User: A lysine on a target helix sits among three binder aspartates and forms salt bridges with two. The target is a ribbon-helix-helix antitoxin from Oscillospiraceae, and the binder is a two-helix minibinder.

Target: MRGNLNDNQAKIDNADKAVRAALERKRKIIMQSKQIAYDMLAELYGKDGQELVDAVTAEHGLIQKFTDSGMSYADIEGLVDSSADKYGKQMSFTESNNSYSE

Starting binder: SRRKRLLKLKLIIFLIGFLPFLQRLEEEDEGIENLSEEELERVLADDAMIEAMQKSISKMFKKYKKED

In silico complex, binder last:
Amino acid sequence: MRGNLNDNQAKIDNADKAVRAALERKRKIIMQSKQIAYDMLAELYGKDGQELVDAVTAEHGLIQKFTDSGMSYADIEGLVDSSADKYGKQMSFTESNNSYSE
Amino acid sequence: SRRKRLLKLKLIIFLIGFLPFLQRLEEEDEGIENLSEEELERVLADDAMIEAMQKSISKMFKKYKKED
Repeated sequence: MRGNLNDNQAKIDNADKAVRAALERKRKIIMQSKQIAYDMLAELYGKDGQELVDAVTAEHGLIQKFTDSGMSYADIEGLVDSSADKYGKQMSFTESNNSYSE
Repeated sequence: SRRKRLLKLKLIIFLIGFLPFLQRLEEEDEGIENLSEEELERVLADDAMIEAMQKSISKMFKKYKKED
């Protein structure tokens, strides 16, 4: 049964290689996604550097509360779309300025 | 236009949530030297979820850029 120790070590080495490859792939995907998201935010806010970081940090708490309540990003998207429809429909009886742009 | 402003707001909300989500996933993997089979499956599933979310955000961004 002497060969079992060498076979077990080879299986352990292959599993470790697969783990390292999976973690490296994930790290690369995350890094690329962060850069893309940052560039989109910079364009949307018209800011970069510390000004962008400050703006994003100030709004992070609101998004965290939604996700902590168990909402997915798809659920949040649905709320935004529904709110837009609701505000657009409710303006008809108010002749003063609404707090939401119409 | 109102539609463009709503698309912009929707993108901002998703992007502001997306970055901390990515950071949390990265922190969960910090210091891992040996993944169980269960943890490896989670890492691979995370890749698919990140890619799907990125595709959805990119699609919304393209729609925003085209809106008048």

How should I read the effects of mutating this binder?

Expert: The structures, and whether each change helps or hurts binding, are computed predictions that no measurement confirms. Each candidate is made from the working design, the best so far, and compared with it.

User: What happens with aspartate in place of Leu11, threonine in place of Leu19 and aspartate in place of Gln23?

Expert: The candidate ranks far worse, with no reliable pose. Originally, along the first helix, Leu11 covers target Leu44, Leu19 meets target Lys34 and Ala37, and Gln23 hydrogen-bonds to that lysine. Polar replacements plausibly spoil a hydrophobic face.

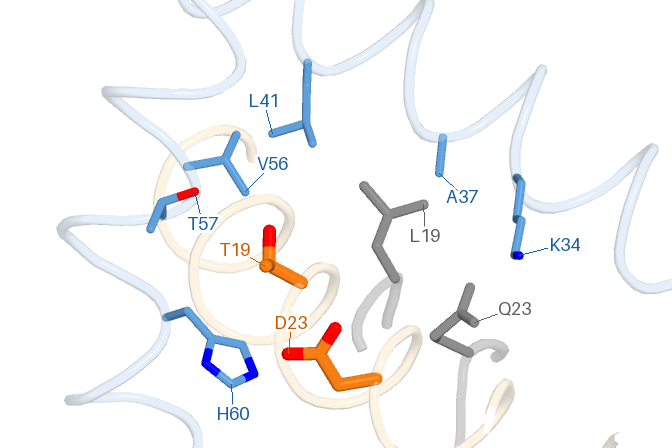
Threonine in place of Leu19 and aspartate in place of Gln23 are overlaid on the earlier pose near target Lys34 and Ala37, with old side chains gray, new ones orange and target residues blue. These views use one predicted model apiece and draw its polar contacts as dashes; the text follows the consensus of the predictions, so the two can differ.

User: And tyrosine in place of Phe14, histidine in place of Phe18 and asparagine in place of Gln23?

Expert: This also ranks far worse and cannot be placed confidently. Phe14 has no steady contact to lose, but Phe18 rests on target Ser33, and the shorter asparagine might not reach target Lys34.

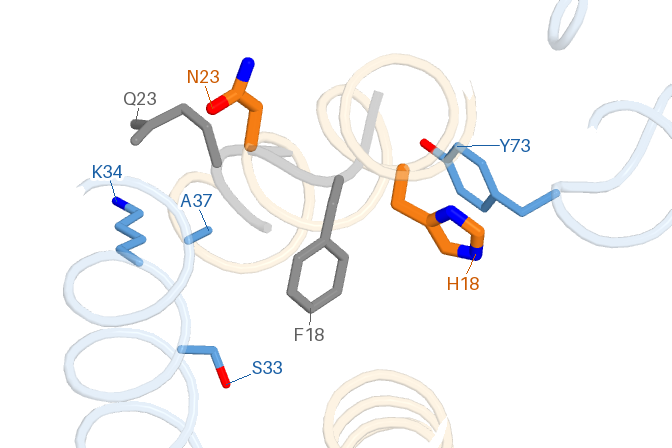
Histidine in place of Phe18 and asparagine in place of Gln23, overlaid near target Ser33 and Lys34.

User: What about alanine in place of Arg2, threonine in place of Leu22 and aspartate in place of Glu26?

Expert: They are expected to hurt badly. Arg2 has no steady partner, whereas Leu22 lies against target Ile30, Ser33 and Lys34, and Glu26 pairs with that lysine. Shorter side chains may leave this patch uncovered, though the new pose is too uncertain to tell.

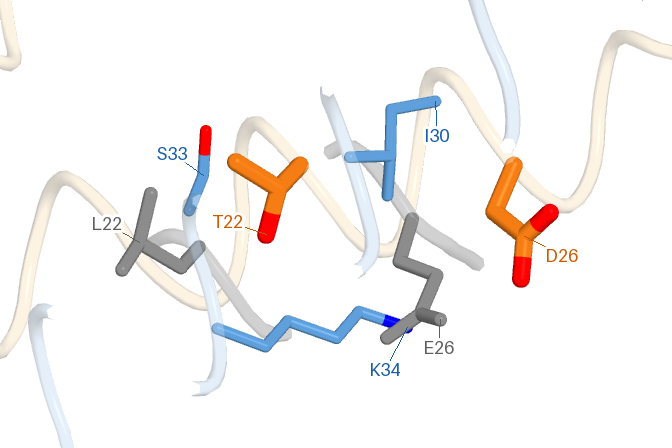
Aspartate in place of Glu26 and threonine in place of Leu22, with target Ile30, Ser33 and Lys34.

User: How about arginine in place of Gln23, proline in place of Asp46 and arginine in place of Ile57?

Expert: Again it ranks far worse, without a dependable pose. Proline cannot keep Asp46's salt bridge to target Lys26 and may distort the second helix. Arginine brings charge where Ile57 covers the hydrophobic target Met40.

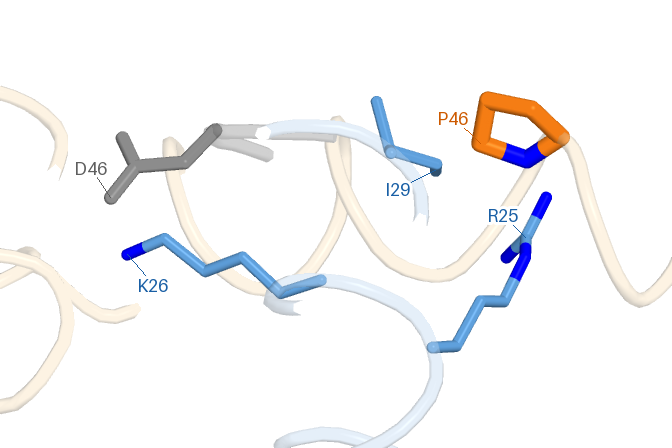
Proline in place of Asp46, overlaid near target Arg25, Lys26 and Ile29.

User: And arginine in place of Leu15, lysine in place of Ile16 and valine in place of Met60?

Expert: A large loss is predicted, and no trustworthy pose emerges. Leu15 normally nestles among target Ala37, Met40 and Leu41, and Ile16 against target Val56, Glu59 and His60. Burying positive charges there is probably costly. Met60 has no regular contact.

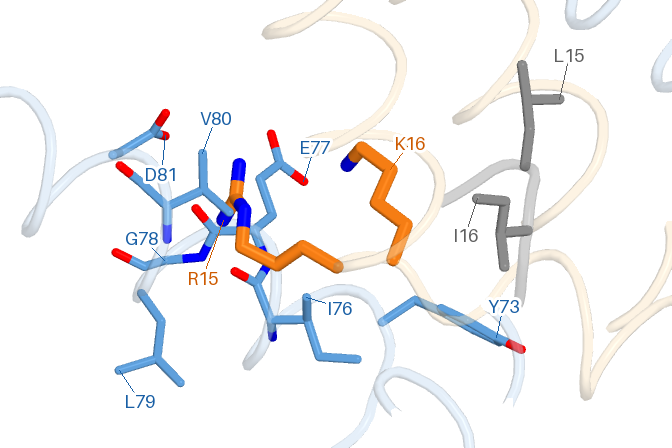
Arginine in place of Leu15 and lysine in place of Ile16, overlaid on the earlier pose with target Tyr73, Glu77 and Val80.

User: What of tyrosine in place of Pro20, tyrosine in place of Leu40 and valine in place of Asp47?

Expert: This ranks better and becomes the working design. In a shifted pose, Tyr20 reaches target His60 and Tyr40 adds target Ala22. Val47 gives up a salt bridge to target Arg25 but lies against target Arg25, Lys26 and Ile29, whose carbon chains suit a nonpolar partner. Removing proline may also steady the first helix.

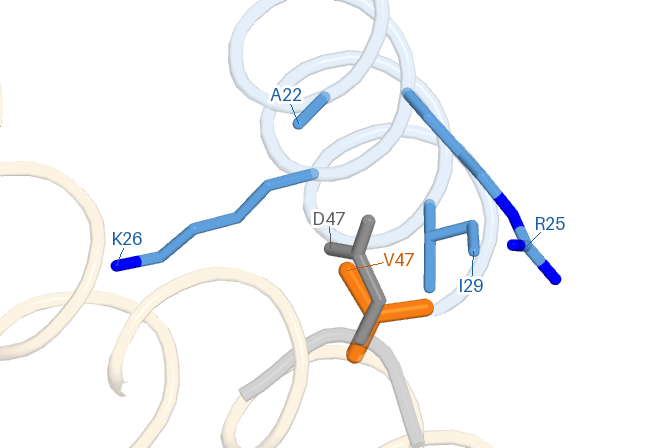
Valine in place of Asp47, with target Arg25, Lys26 and Ile29.

User: Next, arginine in place of Lys4, glutamate in place of Lys8, lysine in place of Arg24 and phenylalanine in place of Leu44?

Expert: That set is expected to hurt. The pose moves, and Glu8 loses the lysine's hydrogen bond to the backbone of target Leu44. Binder Phe44 settles on target Ala22, but contacts elsewhere with target Tyr38 and Ile29 drop away. Positions 4 and 24 remain uninvolved.

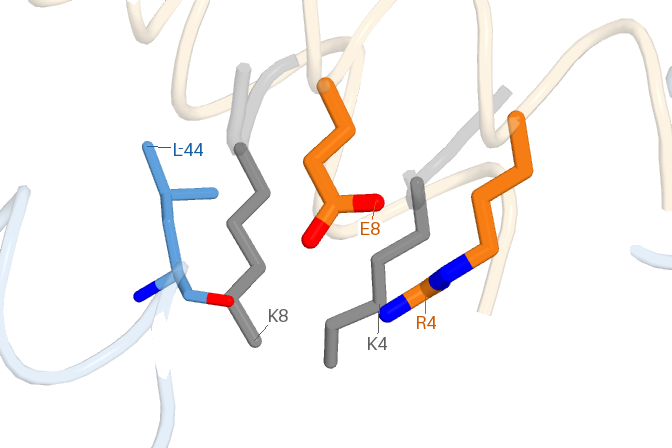
Glutamate in place of Lys8 and arginine in place of Lys4, with target Leu44.

User: And methionine in place of Leu9, glutamine in place of Glu26 and alanine in place of Glu39?

Expert: The ranking hardly moves, so the working design stays. Although the pose shifts, Gln26 holds target Lys34 through a hydrogen bond, suggesting that a full charge is optional. Met9 only grazes target Val80, and position 39 remains free.

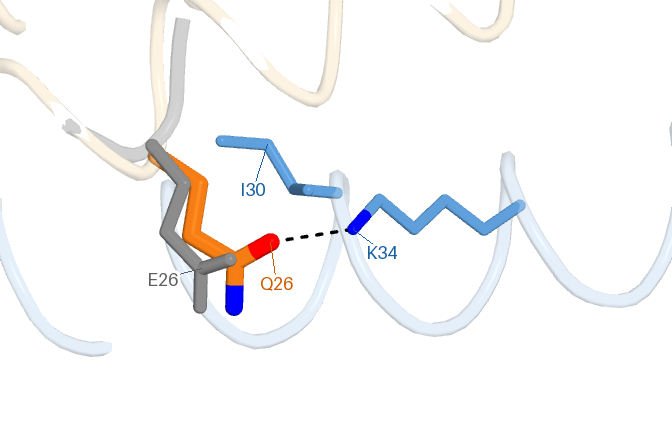
Glutamine in place of Glu26, with target Ile30 and Lys34.

User: What about arginine in place of Leu6, glutamine in place of Phe14, glutamate in place of Gly17 and asparagine in place of Asp29?

Expert: Together they are expected to help, and all carry forward. Arg6 gains a salt bridge to target Asp81, and Glu17 hydrogen-bonds to target Tyr73, where glycine has no side chain to offer. Asn29 trades a salt bridge for a hydrogen bond to target Lys26, while Gln14 stays free. The broader interface may explain the gain.

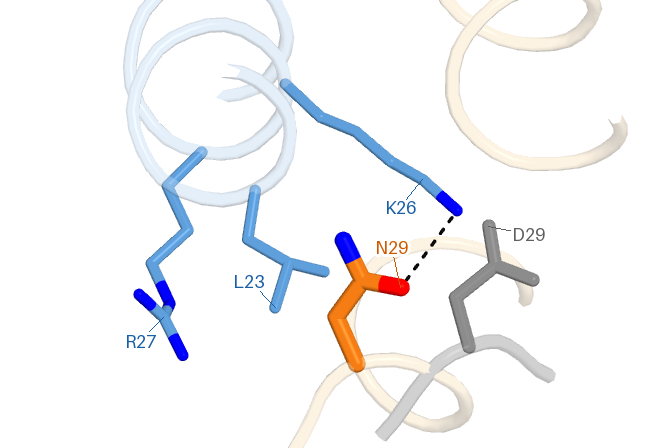
Asparagine in place of Asp29, with target Leu23, Lys26 and Arg27.

User: And leucine in place of Tyr40, glutamine in place of Ser58 and alanine in place of Glu67?

Expert: It ranks about the same and is not kept. Leu40 still covers target Val19, so the ring seems dispensable. Positions 58 and 67 make little or no contact either way.

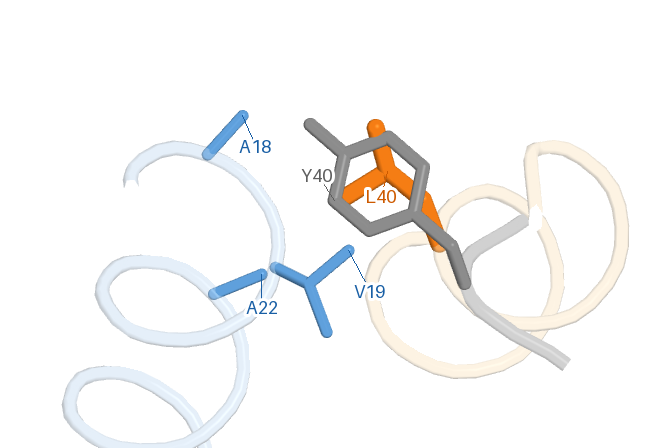
Leucine in place of Tyr40, with target Ala18, Val19 and Ala22.

User: How do valine in place of Glu17, methionine in place of Leu19, aspartate in place of Leu25 and phenylalanine in place of Leu44 fare?

Expert: They rank far worse. Val17 touches target Tyr73 but cannot hydrogen-bond to it, and Met19 loses target Tyr38. A new salt bridge from Asp25 to target Lys26 comes as Asn29 loses its hydrogen bond there. Phe44 again meets target Ala22 without rescuing the candidate.

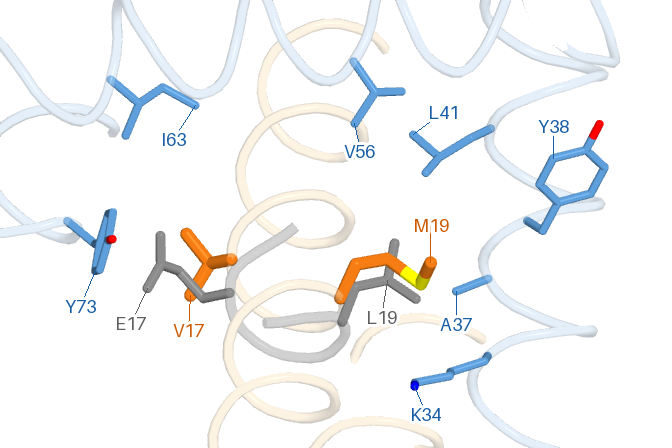
Methionine in place of Leu19 and valine in place of Glu17, with target Lys34, Tyr38 and Tyr73.

User: What about methionine in place of Leu11, arginine in place of Ile13, tryptophan in place of Ile57 and glutamine in place of Tyr64?

Expert: This ranks worse. Arg13 pairs with target Glu59 but puts charge beside target Ile63 and Val80, perhaps a poor trade. Gln64 largely lets go of target Leu44, while Met11 and Trp57 keep their predecessors' partners.

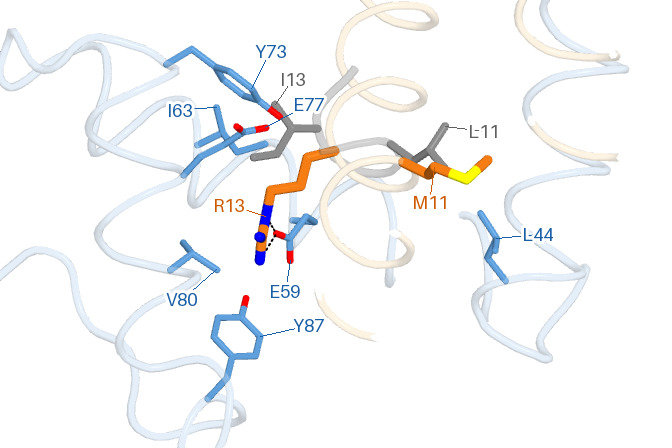
Arginine in place of Ile13 and methionine in place of Leu11, with target Leu44, Glu59 and Ile63.

User: And aspartate in place of Arg5, methionine in place of Ile32 and methionine in place of Gln54?

Expert: No real change is predicted, and none is retained. Position 5 loses a salt bridge to target Asp85, while Met32 in the loop gains target Leu23, and Met54 settles against target Ser33 and Ile36. These effects may cancel.

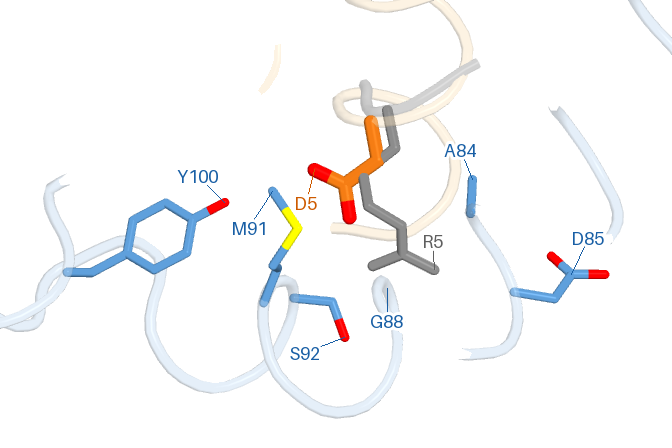
Aspartate in place of Arg5, with target Asp85 and Met91.

User: What of methionine in place of Leu9, glutamate in place of Leu44 and alanine in place of Lys66?

Expert: It ranks level with the working design, which stays. Binder Glu44 gains a salt bridge to target Arg25, but Met9 loses target Glu77, and other contacts near the binder's start disappear. Position 66 has no steady partner.

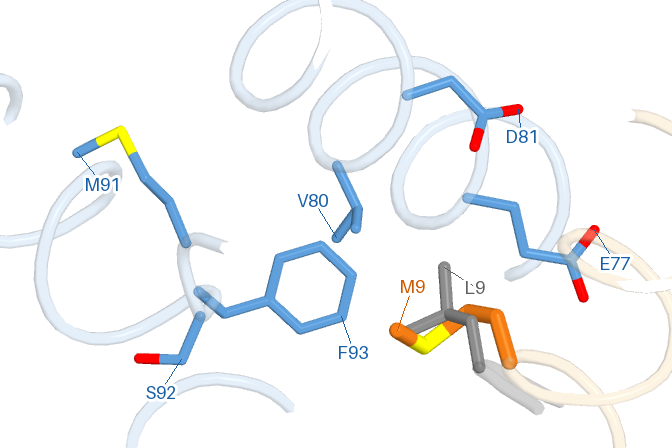
Methionine in place of Leu9, with target Glu77 and Val80.

User: And glutamine in place of Ile32, tryptophan in place of Leu35, isoleucine in place of Val43 and valine in place of Lys65?

Expert: These are expected to be neutral and are set aside. Ile43 keeps the valine's partners, and Trp35 still covers target Val19. Gln32 gives up only a faint contact, and Lys65's salt bridge to target Glu43 appears expendable.

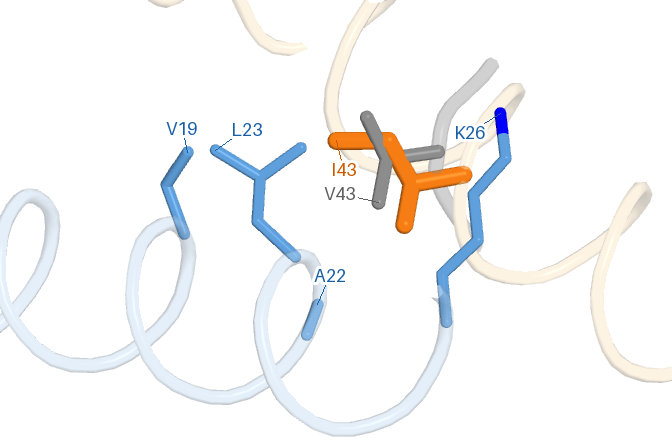
Isoleucine in place of Val43, with target Ala22, Leu23 and Lys26.

User: How about tyrosine in place of Asn29, asparagine in place of Phe61 and asparagine in place of Lys65?

Expert: The ranking is much the same, and nothing carries forward. Tyr29 loses the hydrogen bond to target Lys26, Asn61 keeps only target Met40, and Asn65 releases target Glu43. The contacts do not explain why this costs so little.

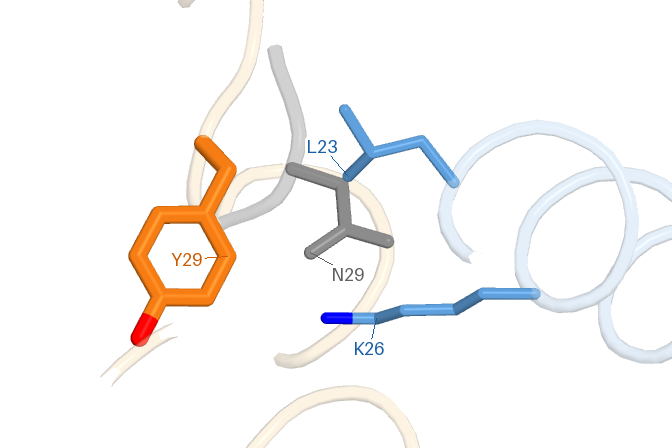
Tyrosine in place of Asn29, with target Leu23 and Lys26.

User: What about glutamate in place of Lys8, valine in place of Leu9 and isoleucine in place of Val47?

Expert: This candidate ranks better and becomes the working design. Glu8 leaves target Leu44 to hydrogen-bond with target Thr94, while Val9 and Ile13 meet target Phe93 in the same loop. Ile47 lies along target Arg25 and Lys26. Engaging the loop may be the advantage. Glu8 also appears in an earlier, worse candidate, so its value may depend on its neighbors.

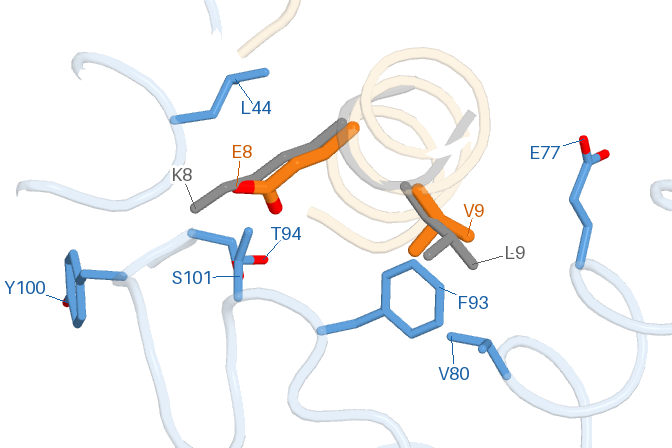
Valine in place of Leu9 and glutamate in place of Lys8, with target Val80, Phe93 and Thr94.

User: And lysine in place of Tyr20, asparagine in place of Asp46, methionine in place of Ile47 and glutamine in place of Lys65?

Expert: They are expected to hurt greatly. Neutral Asn46 loses the salt bridge to target Lys26, and binder Glu51 loses its own to target Arg25, plausibly loosening the second helix. Lys20, Met47 and Gln65 still reach their predecessors' partners.

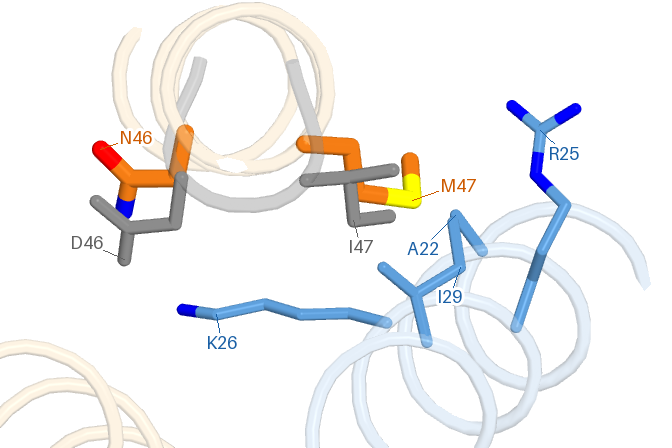
Methionine in place of Ile47 and asparagine in place of Asp46, with target Arg25, Lys26 and Ile29.

User: What about leucine in place of Glu17, glycine in place of Gln23, aspartate in place of Glu33 and glutamate in place of Asp46?

Expert: It ranks worse. Glu46 keeps the salt bridge, and position 33 has little to lose. However, Leu17 and Gly23 forfeit hydrogen bonds to target Tyr73 and Lys34, respectively, and glycine may weaken the helix.

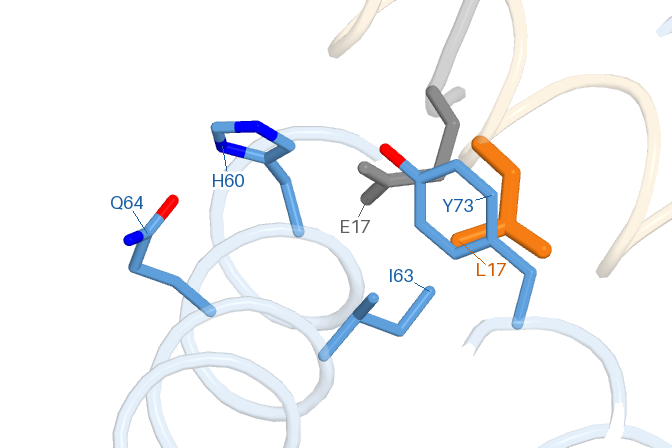
Leucine in place of Glu17, with target Ile63 and Tyr73.

User: Which design comes out best, and what does this target want?

Expert: The best carries Arg6, Glu8, Val9, Gln14, Glu17, Tyr20, Asn29, Tyr40 and Ile47. It ranks far better than the start, with a confidently predicted interface.

Its sequence: SRRKRRLEVKLIIQLIEFLYFLQRLEEENEGIENLSEEEYERVLADIAMIEAMQKSISKMFKKYKKED

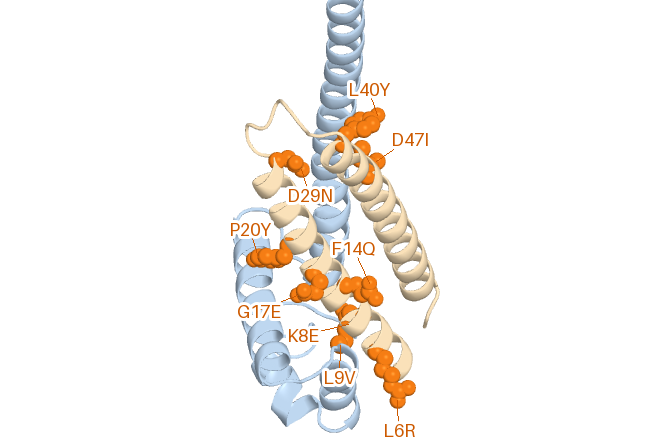
The whole complex, with the target pale blue, the binder pale orange and side chains that differ from the start as orange spheres.

The predictions favor a hydrophobic face on the binder's first helix. Leu11, Ile12, Leu15, Ile16, Leu19 and Leu22 cover the target's helical surface, while Val9 and Ile13 meet target Phe93. Polar partners border that face: Arg6 for target Asp81, Glu8 for target Thr94, Glu17 for target Tyr73, and Gln23 and Glu26 for target Lys34.

On the second helix, they favor an acid at position 46 for target Lys26, a branched nonpolar residue at 47, and hydrophobic cover from positions 40, 43, 50 and 57. Binder positions 32 and 65 look tolerant.

They disfavor charged or small polar residues in the first helix's hydrophobic face, proline within the helices, and nonpolar replacements for Glu17. Because every candidate combines mutations, each preference is an inference from groups of changes.